# Designing a minibinder against a DUF835 protein

The target is a DUF835 domain-containing protein from Acidiplasma, or possibly one domain of it. Its site combines an exposed strand edge with neighboring helices. All structures and binding effects here come from prediction, not measurement.

Target sequence: MGFLRIIKTDRSSINSLLSRYKIGKILISDGIILDKTVLNYNVKIQRVLTPYQLENILINSHEGSFLIVISTITLESWDTMELSVVSDLIRRMVAYGNDIVINLAGPETLNCEMIQ

Starting binder: MTKKEKEELEKRALRKLLRLLRNPADNDTPIWLQVEFTNAKGKSISFTGNVDDIDDDLIKKQMKKLD

The 67-residue binder lays a helix across the site and pairs a strand with target L4, I6 and K8. Each round makes binder substitutions in the baseline, the best design so far.

## The helix, loop and strand

What happens to predicted binding with N23Q and V35K? It gets far weaker. Binder N23 hydrogen-bonds through its backbone to target R91, and V35 touches target I6. The variant cannot be placed reliably, so contacts offer no explanation, though a charge beside nonpolar I6 may be costly.

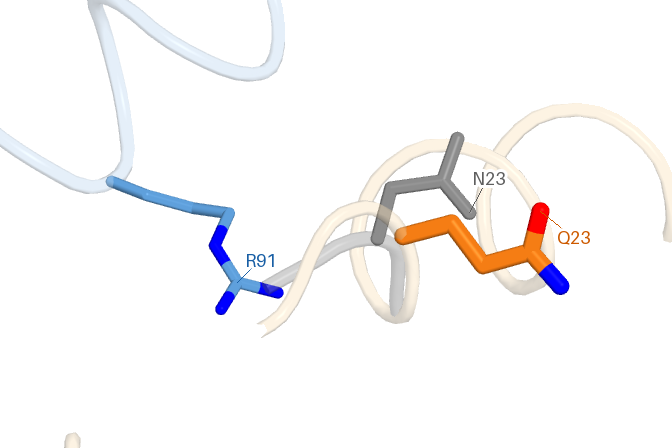
N23Q near target R91, with the old side chain gray, the new one orange and target residues blue. The close-ups each come from a single predicted structure, whose polar contacts are dashed; the text counts only contacts that most of the models share.

Does the E10D and D26S variant show enhanced predicted affinity? Yes, and it becomes the baseline. The shorter helix residue D10 keeps the salt bridge to target K8 and adds a hydrogen bond to target T72. Loop residue S26 grazes target R91, where D26 has no lasting contact. Either substitution could be responsible.

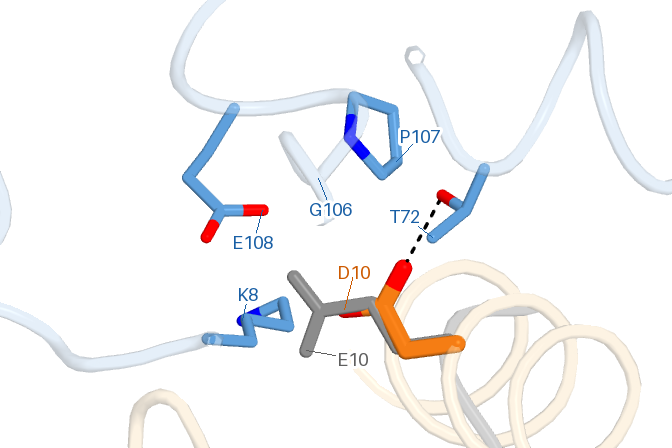
E10D with target K8, T72 and E108.

Is modelled binding gained or reduced with E36F? Neither; it is about unchanged, and the baseline stays. This strand position loses its salt bridge to target R20 but keeps its backbone bonds to target I6 and K8, which suggests the pairing matters more than the charge.

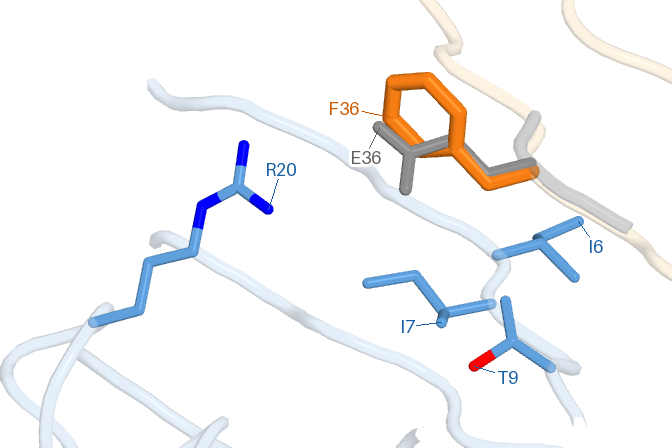
E36F with target I6, I7 and R20.

Suppose I31Y and T38E are present. Is the predicted binder poorer? Yes, much poorer. Binder loop residue I31 nestles among target M1, L4, R91, V94 and A95, whereas tyrosine reaches only M1. E38 stays paired with target K8 but loses a further hydrogen bond to it. The vacated patch is a plausible cause, though this round cannot separate the substitutions.

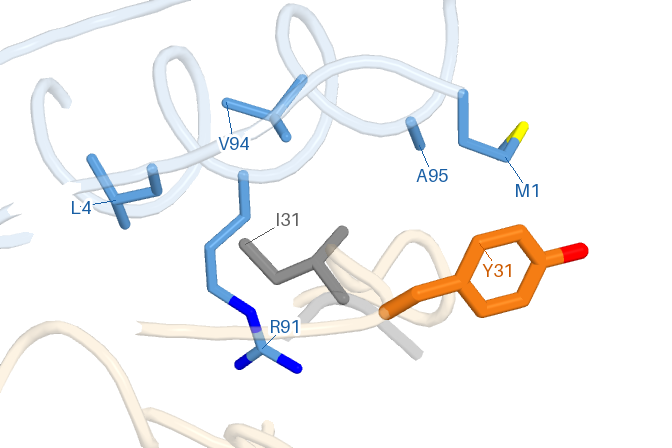
I31Y with target M1, L4, R91, V94 and A95.

## Nonpolar faces of the helix and strand

Does the L21Q variant retain less predicted affinity than the baseline? Yes, less. Binder L21 lies against target L4 and S87, with a backbone bond to target R91. Glutamine trades these for a hydrogen bond to S87, apparently too little to replace the nonpolar contact.

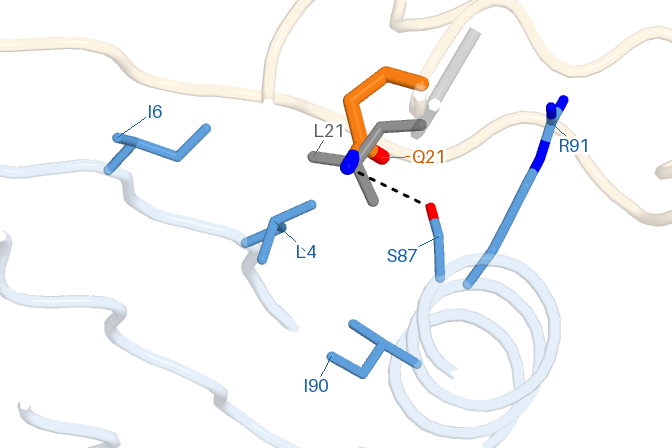
L21Q with target L4, S87 and R91.

What happens to computed binding with L20F? It weakens. Like leucine, the ring touches target L83 and S84. It also reaches target T80, but the backbone bond to target S87 disappears. The extra bulk may seat the binder helix less well.

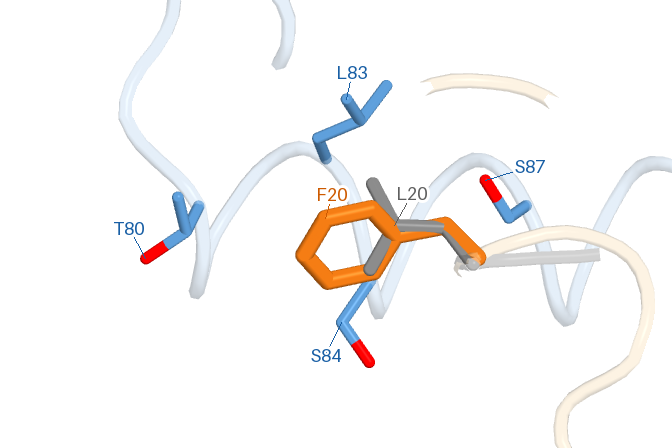
L20F with target T80, L83, S84 and S87.

Do L17F and Q34M enhance predicted affinity? No, it is comparable, and neither is kept. Binder F17 meets target I6 and I102 as leucine does. M34 gives up a hydrogen bond to target R5 but still rests against it and pairs with target L4 and I6. The main contacts survive, which may explain the tolerance.

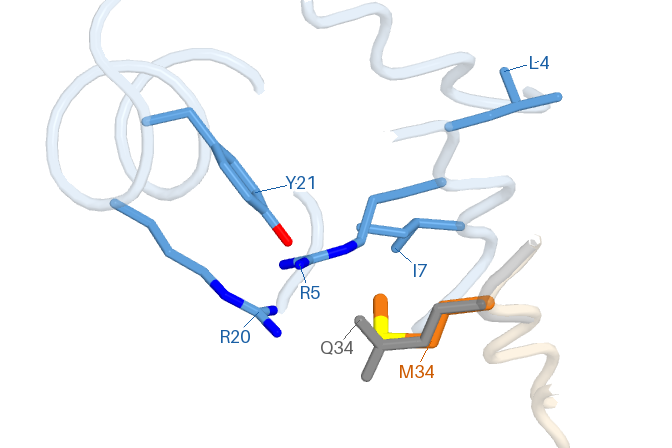
Q34M with target L4, R5 and I7.

Is predicted binding gained or reduced with L33D? Greatly reduced. Binder strand residue L33 covers target L4 and I6. Aspartate loses I6, and nearby binder I31 loses target A95. A carboxylate against these hydrocarbon side chains probably sheds water without finding a polar partner.

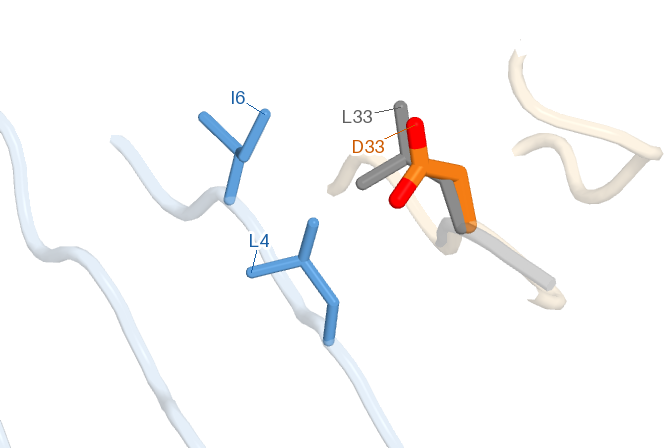
L33D with target L4 and I6.

Suppose L33V is present instead. Is the predicted binder poorer? No, it is better, and becomes the baseline. Valine keeps both target L4 and I6, while binder E36 gains contact with target I7. Valine is nonpolar and favors strands, so it may steady the pairing. Binder L20 loses its backbone bond to target S87, so that bond seems dispensable.

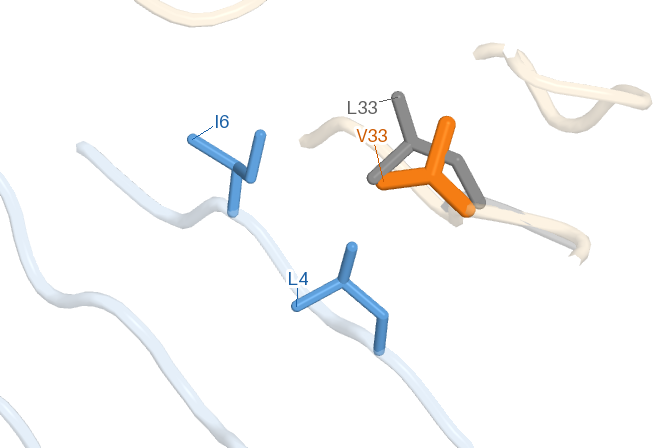
L33V with target L4 and I6.

## The helix and the loops near target R91

Does R22N leave less modelled affinity? No, about the same, and the baseline stands. Binder R22 only brushes target R91, and asparagine makes no lasting contact. The loop's contacts shift, with binder P24 gaining target R91 and binder D28 losing target R92, perhaps an even exchange.

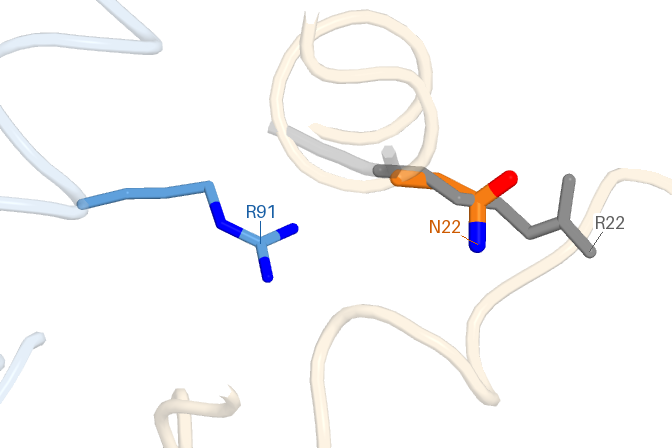
R22N beside target R91.

What happens to predicted binding with D10Y and A13K? It falls sharply. Tyrosine gives up the salt bridge to target K8 and the hydrogen bond to target T72, bonding to the target G106 backbone instead. K13 gains a salt bridge to target E76, but binder L9 loses target I73, E76 and P107. The larger side chains may together displace the helix.

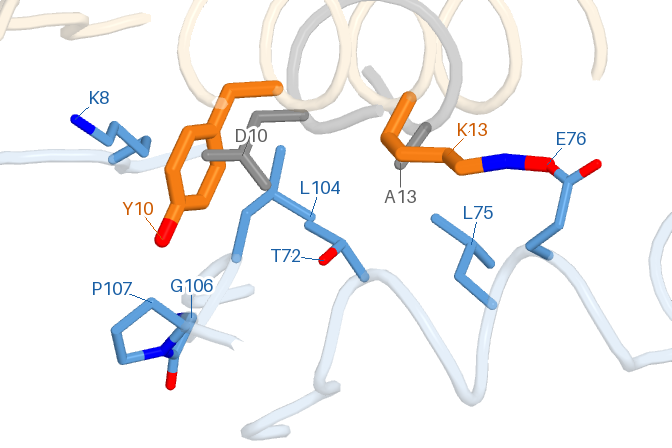
D10Y and A13K with target K8, T72, L75, E76 and G106.

Does L18K enhance computed affinity? No, it is greatly diminished. Binder L18 only skims target I6, and lysine has no stable contact. Yet binder L9 and D10 both lose target T72, hinting that this leucine helps position the helix through the binder's own fold.

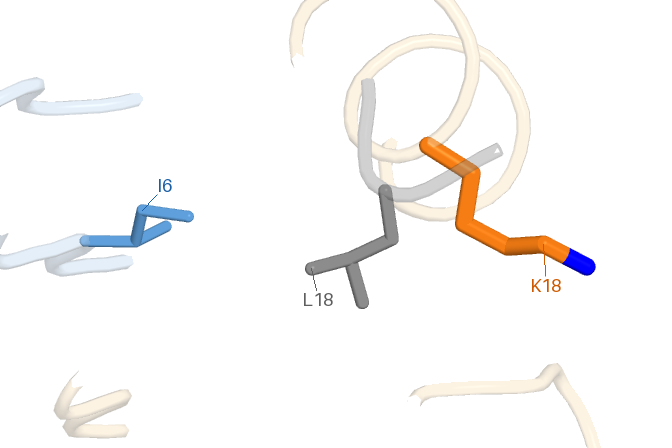
L18K near target I6.

Is predicted binding gained or reduced with L9T? Neither, so L9 stays. Threonine keeps target T72 and I73 but loses target E76 and P107, while binder R12 gains contact with E76. Leucine's longer reach appears optional.

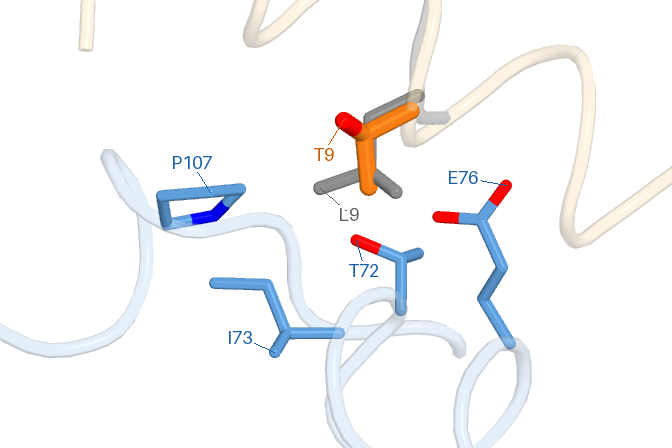
L9T with target T72, I73, E76 and P107.

Suppose R22E and I31F are present. Is the modelled binder poorer? Yes, by a wide margin. Binder E22 loses the faint contact with target R91. F31 keeps target L4, R91 and V94 but exchanges A95 for M1. As with I31Y, a ring may fit this patch poorly, although neither aromatic is tested alone.

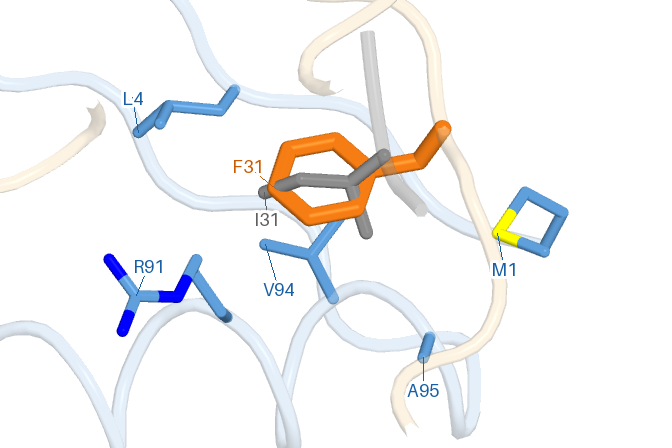
I31F with target M1, L4, R91, V94 and A95.

Do R12G and V51Y leave less predicted affinity? Yes, far less. Glycine removes the salt bridge to target E76 and may loosen the binder helix. Loop residue Y51 leans on target R91 more than valine does, but binder D52 loses its salt bridge to R91. Either lost ion pair could contribute.

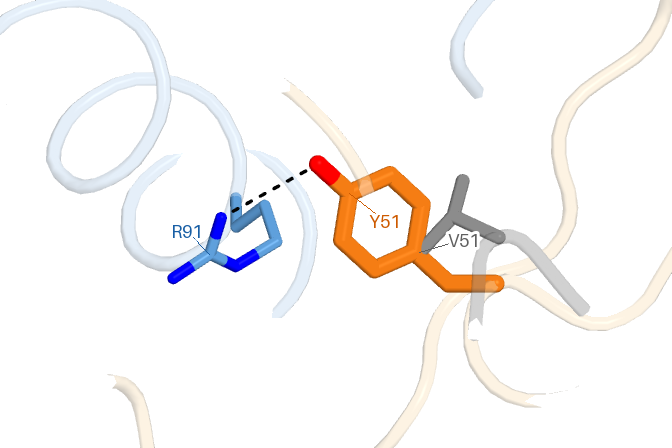
V51Y beside target R91.

## The strand beside target K8

What happens to predicted binding with T38E alone? It is roughly unchanged, and the baseline stays. Like threonine, glutamate pairs with target K8 and touches target T9. It adds a salt bridge to target R11 and hydrogen bonds to target K8 and D10, perhaps too exposed to pay off. This points to I31Y as the cause of the earlier paired loss, though the baseline now differs.

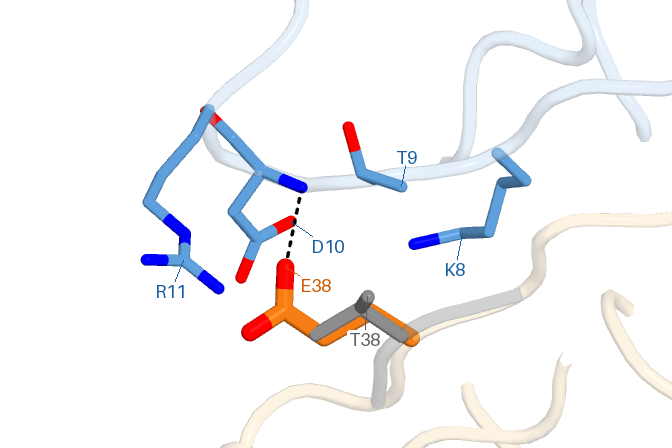
T38E with target K8, T9, D10 and R11.

## What the target wants

The best design carries E10D, D26S and L33V. It is predicted to bind better than the start, with a confidently modelled interface.

Final binder: MTKKEKEELDKRALRKLLRLLRNPASNDTPIWVQVEFTNAKGKSISFTGNVDDIDDDLIKKQMKKLD

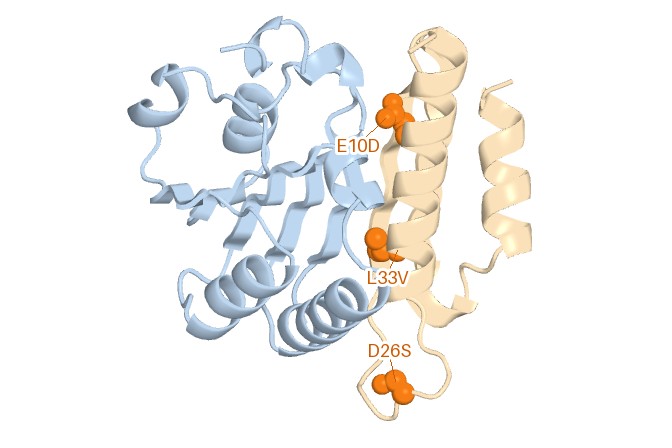
The final complex, with the target pale blue, the binder pale orange and side chains that differ from the start as orange spheres.

The predictions favor a strand that pairs with target L4, I6 and K8 through binder positions 34, 36 and 38, where side chains seem fairly free. They favor nonpolar, nonaromatic residues alongside it: valine at 33, isoleucine at 31 and leucines at 18, 20 and 21. Binder position 17 appears to accept leucine or phenylalanine.

Around these, the favored design keeps a small residue at 13 and salt bridges from binder D10, R12 and D52 to target K8, E76 and R91, respectively, although none is tested in isolation. The predictions argue against charge at 18 or 33, glutamine at 21, and rings at 20 and probably 31. Extra polar contacts alone do not ensure better predicted binding.